# An antibody against a DUF2007 protein

The starting design was an antibody Fv, its heavy chain (HC) and light chain (LC) set against the helices of a DUF2007 domain-containing protein from Planctomycetales.

Target: MTVDPNNPEVLVRVSTLAEATAIATALSARGVEASTIGSYTAGFLAEAPGTVDVVVRQQDLVRAQGLLQELRDGTE

Starting design: VH: QVQLVQSGAEVKKPGASVKLSCKASGYTFTDYFMNWVRQAPGQGLEWIGRIRPKNGKTSYAQKFQGRATLTADESTSTAYMELSSLRSEDTAVYFCAREETTEFLAYFDYWGQGTLVTVSS VL: DIQMTQSPSSLSASVGDRVTITCRASQSSISLFNWYQQKPGKAPKLLIYAFIFLQSGVPSRFSGSGSGTDFTLTISSLQPEDFATYYCQQHARRIFTFGQGTKVEIK

Predicted starting complex, target first:
Amino acid sequence: MTVDPNNPEVLVRVSTLAEATAIATALSARGVEASTIGSYTAGFLAEAPGTVDVVVRQQDLVRAQGLLQELRDGTE
Amino acid sequence: QVQLVQSGAEVKKPGASVKLSCKASGYTFTDYFMNWVRQAPGQGLEWIGRIRPKNGKTSYAQKFQGRATLTADESTSTAYMELSSLRSEDTAVYFCAREETTEFLAYFDYWGQGTLVTVSS
Amino acid sequence: DIQMTQSPSSLSASVGDRVTITCRASQSSISLFNWYQQKPGKAPKLLIYAFIFLQSGVPSRFSGSGSGTDFTLTISSLQPEDFATYYCQQHARRIFTFGQGTKVEIK
Repeated sequence: MTVDPNNPEVLVRVSTLAEATAIATALSARGVEASTIGSYTAGFLAEAPGTVDVVVRQQDLVRAQGLLQELRDGTE
Repeated sequence: QVQLVQSGAEVKKPGASVKLSCKASGYTFTDYFMNWVRQAPGQGLEWIGRIRPKNGKTSYAQKFQGRATLTADESTSTAYMELSSLRSEDTAVYFCAREETTEFLAYFDYWGQGTLVTVSS
Repeated sequence: DIQMTQSPSSLSASVGDRVTITCRASQSSISLFNWYQQKPGKAPKLLIYAFIFLQSGVPSRFSGSGSGTDFTLTISSLQPEDFATYYCQQHARRIFTFGQGTKVEIK
């Protein structure tokens, strides 16, 4: 394996902590370890929108992507 | 000041259809899905389906597919639910509920008062 | 449709008691959970969305939590107005399902 299977990978970026936390909680129920990380830059520019990353292990990324698609509200 | 006001009680014979209304006020009707949920006497909540008023797109619970029809009239801010081929087990209080939706989240934040539909043989 | 279980179906409690209600998710599917309160003759009222987040105007004695496939609603100190039926709701792929309900009664 050329990549560390435990490397953190961004699964999805959402606009609210509630959404990110809900996704991480739902993934955990399916055995996928996930965490939330604010993607807000530390700059004094403060213009960066508040976004939150849902992060999973590299080894789980493909499975997590499939699970995430099951949560989406369809093709709307 | 969001309000969902539902039509009055209905008494129907088996085999008939019923069409219920839910008039929305206090918000932009086309920005939110409208859901329908029923509750038979002494029983739990049962989701029927949802409609996006902006484009008329619907989703239904499997149990109601083919019997329930959801529509919406943007000009009157009114959602409708029609249930056909009524049976005595369709006796229930029928609620409309507004859905707050994001890409992943969905929850019913405002509910109508409910409409009793009685189906008697 | 998605399978889940809500327990207990009813419980008796006194004012001031800590009350816990559980919904268990299916391990074969993924979904998100909300909690509703319903008093007799009234429409349901949203309490908690997205597992843990309190709806505006809901007292802080209500909380949600989740670990593995078990998601809970907790009332830290039961009040007279909290005697009601509580429903969990799950959703995925534009489909919603309510739990069977838990009736909280006066002991």

All structures and binding outcomes here were computed, not measured. Numbering runs sequentially along each chain, and residues without an HC or LC label are the target's.

From CDR-H3, HC F104 reached among V12, V14, I23, L68 and L71, while its neighbours met E19 and R72. LC I30 lay between two helices, and LC F51 and LC F53 covered the stretch from A18 to A26.

## The charged rim

We began with HC E103L + LC R93L. The glutamate had made a salt bridge with R72 and a backbone hydrogen bond to E19; the arginine had rested against E70. By the model, this mutant was far less likely to bind. It had no reliable pose, and losing the salt bridge was one possible cause.

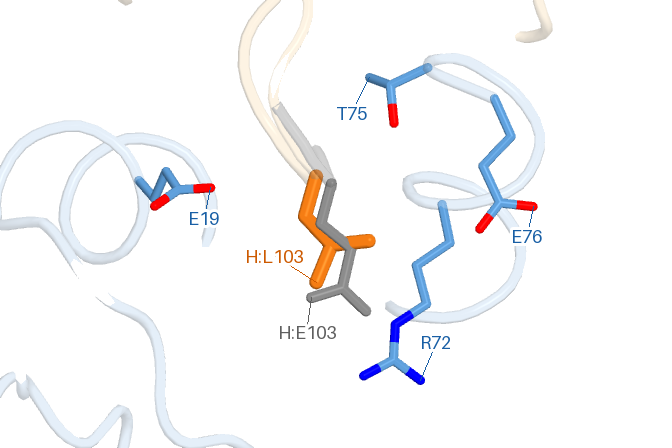
HC E103L near E19 and R72, with the old side chain gray, the new one orange and target residues blue. Only one of the repeated predictions is pictured each time, with dashes for its possible hydrogen bonds; a bond that most other predictions lack is treated as absent in the text.

In HC R52H + LC R94K, the HC arginine had only grazed E76, and the LC arginine had leaned on G74. The model rated binding more likely, so this became the working design. The histidine made no lasting contact, but the lysine touched G74 and hydrogen-bonded to the E76 backbone, while CDR-H3 picked up T75. A better hold on the target's tail may have helped.

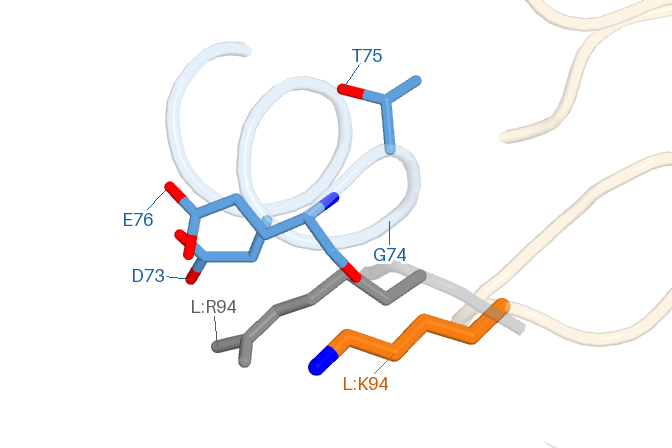
LC R94K beside D73, G74, T75 and E76.

## The hydrophobic core

Next came LC I30V + LC F51N. The isoleucine had packed against A26, R30, L67, E70 and L71, and the phenylalanine against A22, T25 and A26. Predicted chances of binding fell sharply. No dependable pose emerged, plausibly because both edits removed nonpolar surface.

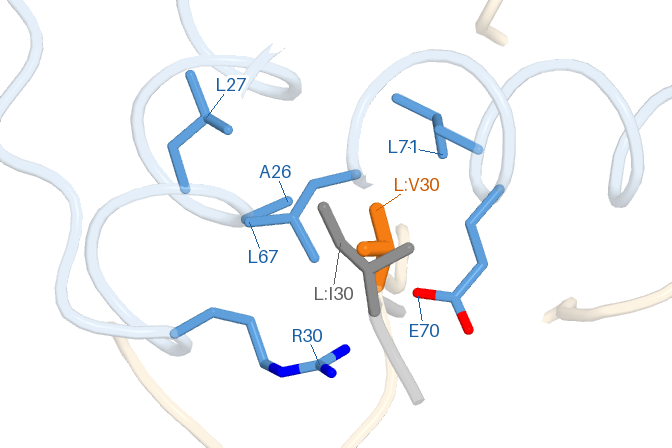
LC I30V among A26, L27, R30, L67, E70 and L71.

HC F33Y + HC L105P changed a ring that skimmed T75 and E76 and a leucine that sat on A18 and E19. Binding became much less likely in the model, which could not place the mutant with confidence. Proline restricts the backbone and may have distorted CDR-H3, though the tyrosine could have contributed.

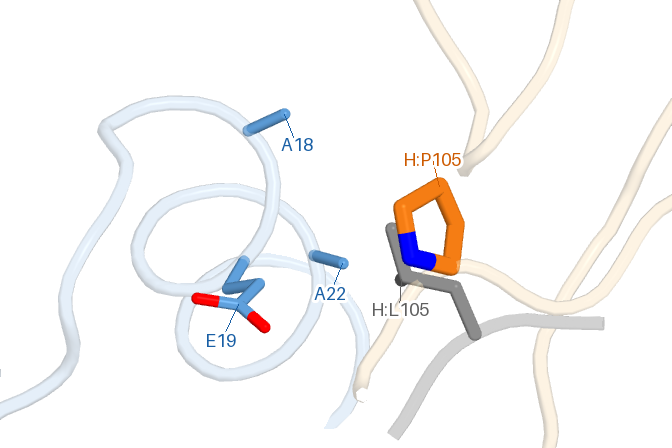
HC L105P near A18, E19 and A22.

HC F104Y + LC I30L altered the ring nestled against V14, I23, L68, L71 and R72, along with the isoleucine between the helices. This mutant was predicted to be far less likely to bind. Its pose was uncertain; an added hydroxyl or a shifted branch might each have spoiled a close fit.

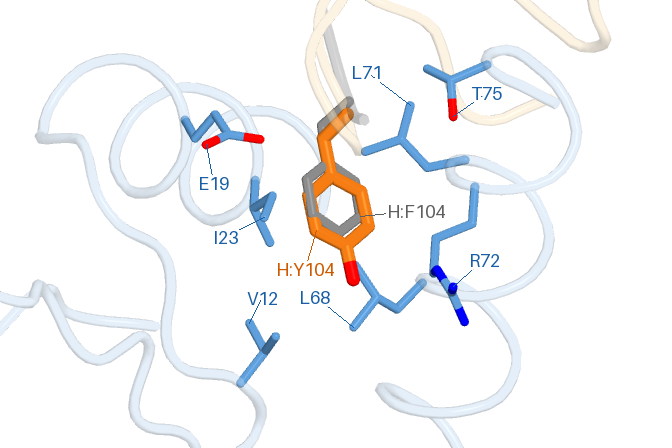
HC F104Y among V12, E19, I23, L68, L71 and R72.

HC F104H + LC A50G changed the same ring and an alanine at the fringe of A18 and A22. The modelled likelihood of binding dropped steeply. Histidine hydrogen-bonded to E19 and R72 but lost V14 and L71, while glycine stayed peripheral. Polar bonds apparently did not repay the lost packing.

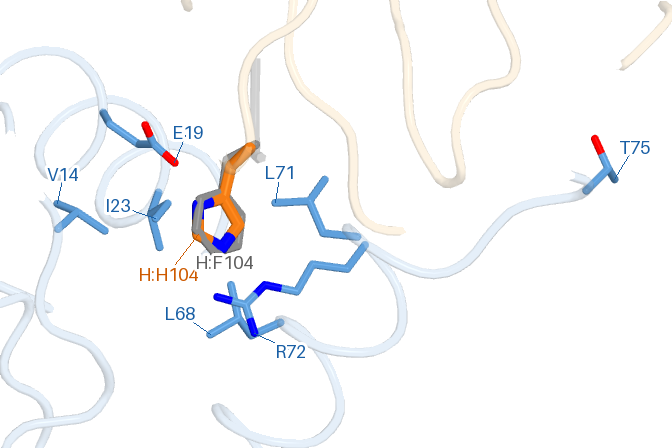
HC F104H among V14, E19, I23, L68, L71 and R72.

## Around the core

HC T102F + HC E103L replaced the threonine that hydrogen-bonded to E19 and the glutamate paired with R72. The model found this mutant far less likely to bind and offered no trustworthy pose. Neither new side chain could sustain those polar bonds, which probably mattered.

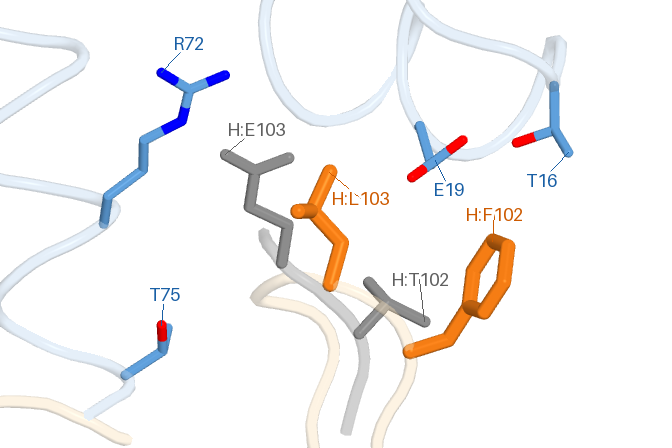
HC T102F + HC E103L near T16, E19, R72 and T75.

With LC L32I + LC F51V, we turned to the leucine touching L71 and the ring covering A22, T25 and A26. Computed prospects of binding were much poorer. No pose was convincing. Both replacements branch close to the backbone and may have lacked the reach of the originals.

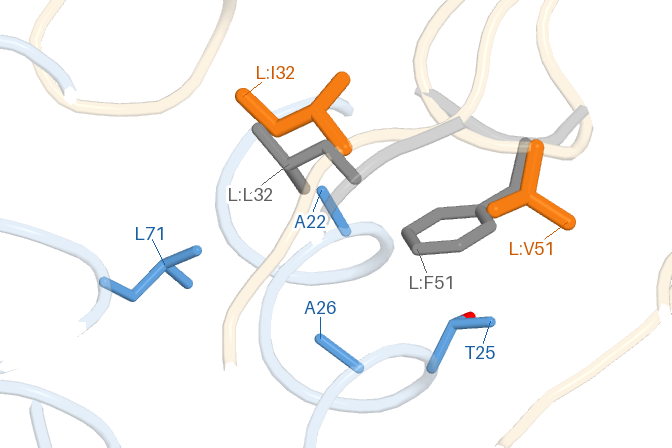
LC L32I + LC F51V laid onto the earlier design's pose, with A22, T25, A26 and L71.

HC L105N + LC I30Y revisited the leucine on A18 and E19 and the isoleucine spanning A26 to L71. By the model, binding was far less likely. Without a firm pose, we could only suspect that asparagine was too polar or that tyrosine fitted poorly.

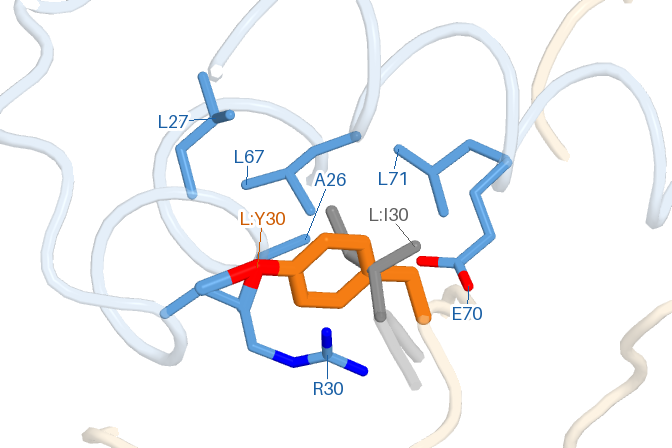
LC I30Y among A26, L27, R30, L67, E70 and L71.

## CDR-L3 and its surroundings

HC T101R + LC R93A changed a threonine resting on T75 and an arginine that by then formed a salt bridge with E70. The mutant came out less likely to bind in the model. Both new residues made only glancing contact, and backbone hydrogen bonds involving G74 and T75 disappeared. A looser tail may have been the cost.

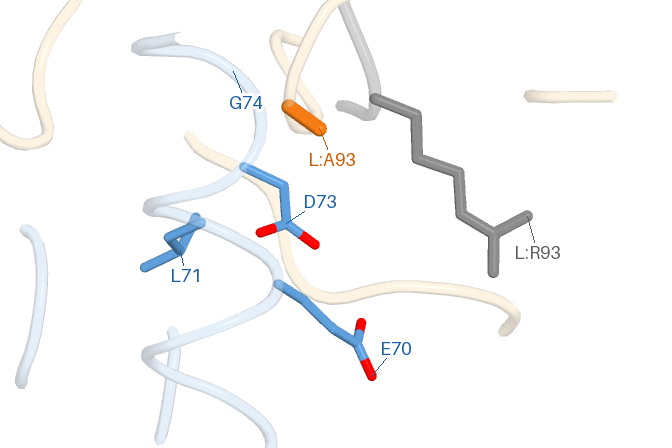
LC R93A near E70, L71, D73 and G74.

LC S31A + LC R93G removed that same salt bridge and changed a serine that just brushed A26. Predicted binding became more likely, and both edits entered the working design. Neither new residue touched much, but LC L32 regained A22, and LC K94 traded packing on G74 for a hydrogen bond to the D73 backbone. The salt bridge was evidently dispensable; perhaps glycine let the loop settle.

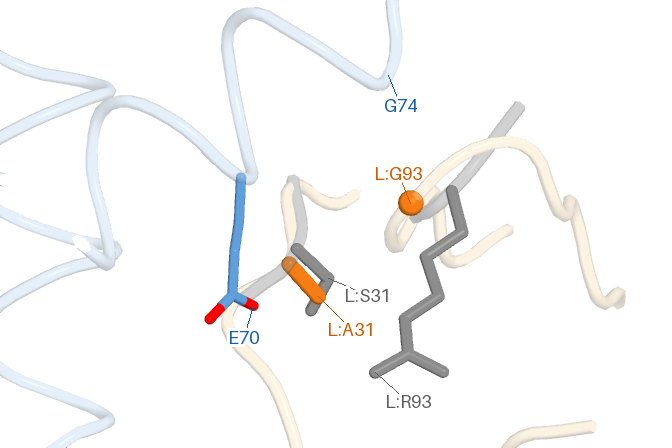
LC S31A + LC R93G, with E70 and G74.

## The tip of CDR-H3

HC E103D + HC L105M shortened the acid paired with R72 and replaced the leucine lying on E19. The model judged binding less likely. Methionine added contact with A22, and aspartate kept the salt bridge, but its charge sat close to E19, suggesting repulsion.

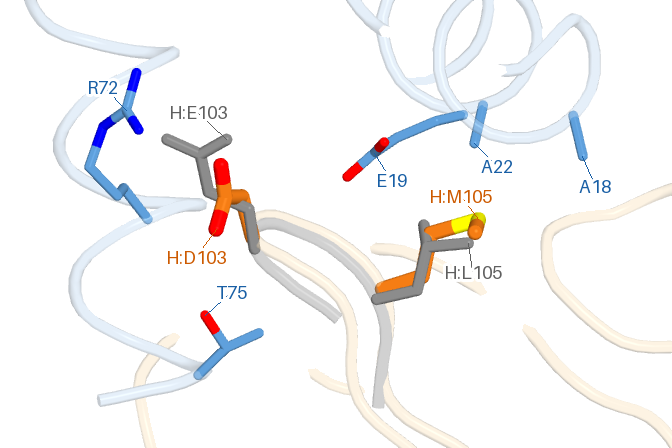
HC E103D + HC L105M near A18, E19, A22, R72 and T75.

HC E103D + HC F104L combined that shortening with replacement of the ring in the V14, I23, L68 and L71 pocket. This mutant, too, was less likely to bind by the model. Aspartate again crowded E19, leucine missed V14 and L68, and HC T102 lost its bond to E19. Repulsion and an underfilled pocket could both have contributed.

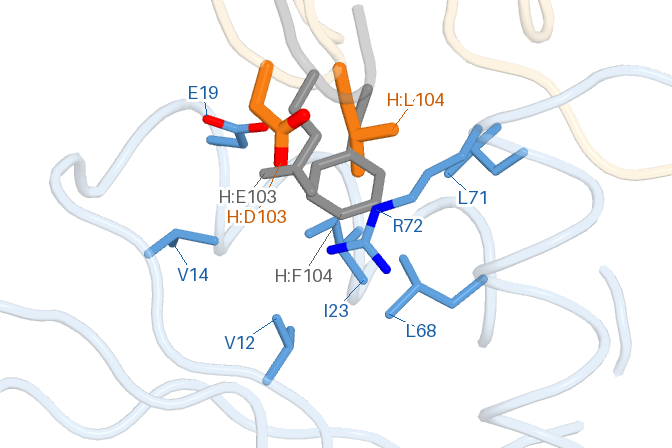
HC E103D + HC F104L among V14, E19, I23, L68, L71 and R72.

## The tail and the periphery

LC A50G + LC K94S changed an alanine at the edge of A22 and the lysine bonded to the backbones of D73 and E76. The predicted chance of binding went down. Glycine remained marginal, serine scarcely reached D73, and HC contacts with G74 and T75 vanished. Serine may have been too short, though the glycine's share was unknown.

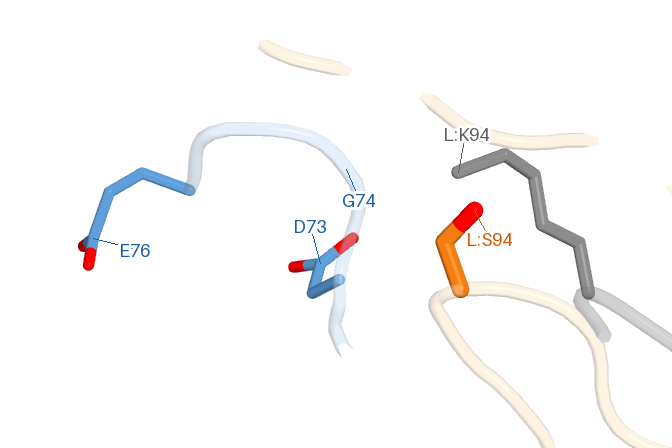
LC K94S near D73, G74 and E76.

HC R50Q + LC I52E replaced an arginine hydrogen-bonded to the G74 backbone and an isoleucine that hardly met T21. The model made this mutant more likely to bind, and it became the working design. Glutamine had no stable contact, and glutamate only skirted T21 and T25. LC G93 gained a backbone-to-backbone hydrogen bond with L71, while CDR-H3 released T75. These contacts did not clearly explain the gain.

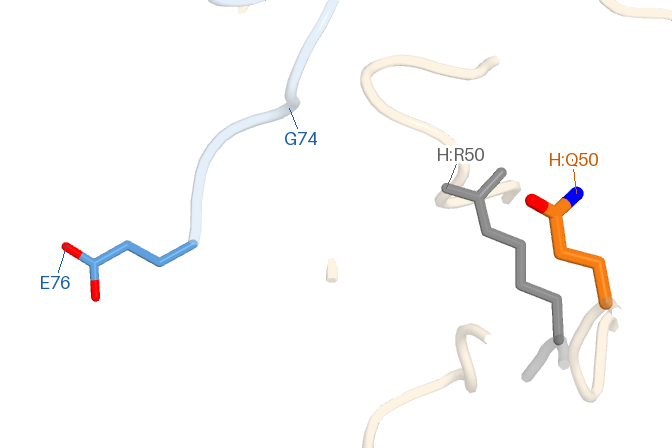
HC R50Q near G74 and E76.

## What this target wants

That mutant was the best overall, carrying HC R50Q + HC R52H + LC S31A + LC I52E + LC R93G + LC R94K. By the model, it was far more likely to bind than the start, with moderate confidence in its interface.

Final design: VH: QVQLVQSGAEVKKPGASVKLSCKASGYTFTDYFMNWVRQAPGQGLEWIGQIHPKNGKTSYAQKFQGRATLTADESTSTAYMELSSLRSEDTAVYFCAREETTEFLAYFDYWGQGTLVTVSS VL: DIQMTQSPSSLSASVGDRVTITCRASQSSIALFNWYQQKPGKAPKLLIYAFEFLQSGVPSRFSGSGSGTDFTLTISSLQPEDFATYYCQQHAGKIFTFGQGTKVEIK

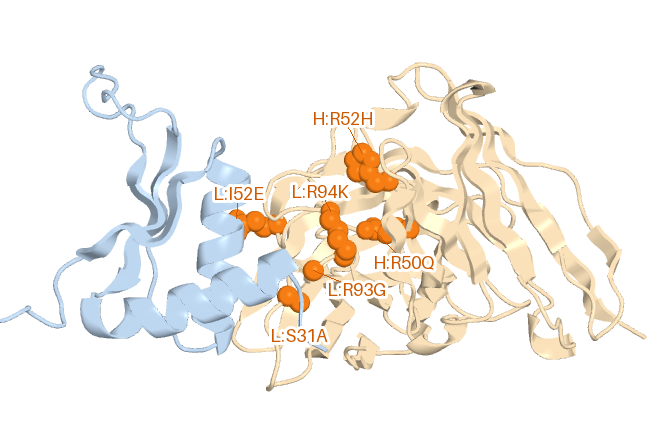
The final complex, with the target pale blue, the binder pale orange and side chains that differ from the start as orange spheres.

Because edits came in pairs, the lessons for single positions remained inferences. The predictions favored a nonpolar core: phenylalanine at HC 104 in the pocket around V14, I23, L68 and L71, isoleucine at LC 30 between the helices, leucines at HC 105 and LC 32, and aromatic cover from LC F51 and the untested LC F53. Beside it, they favored HC T102 bonding to E19 and HC E103 reaching R72.

Gains came at the rim, in designs with glycine at LC 93, lysine at LC 94 and fewer arginines, and holding T75 was not required. The predictions argued against reshaping the core side chains or making them polar, and against leucine or the shorter aspartate at HC 103.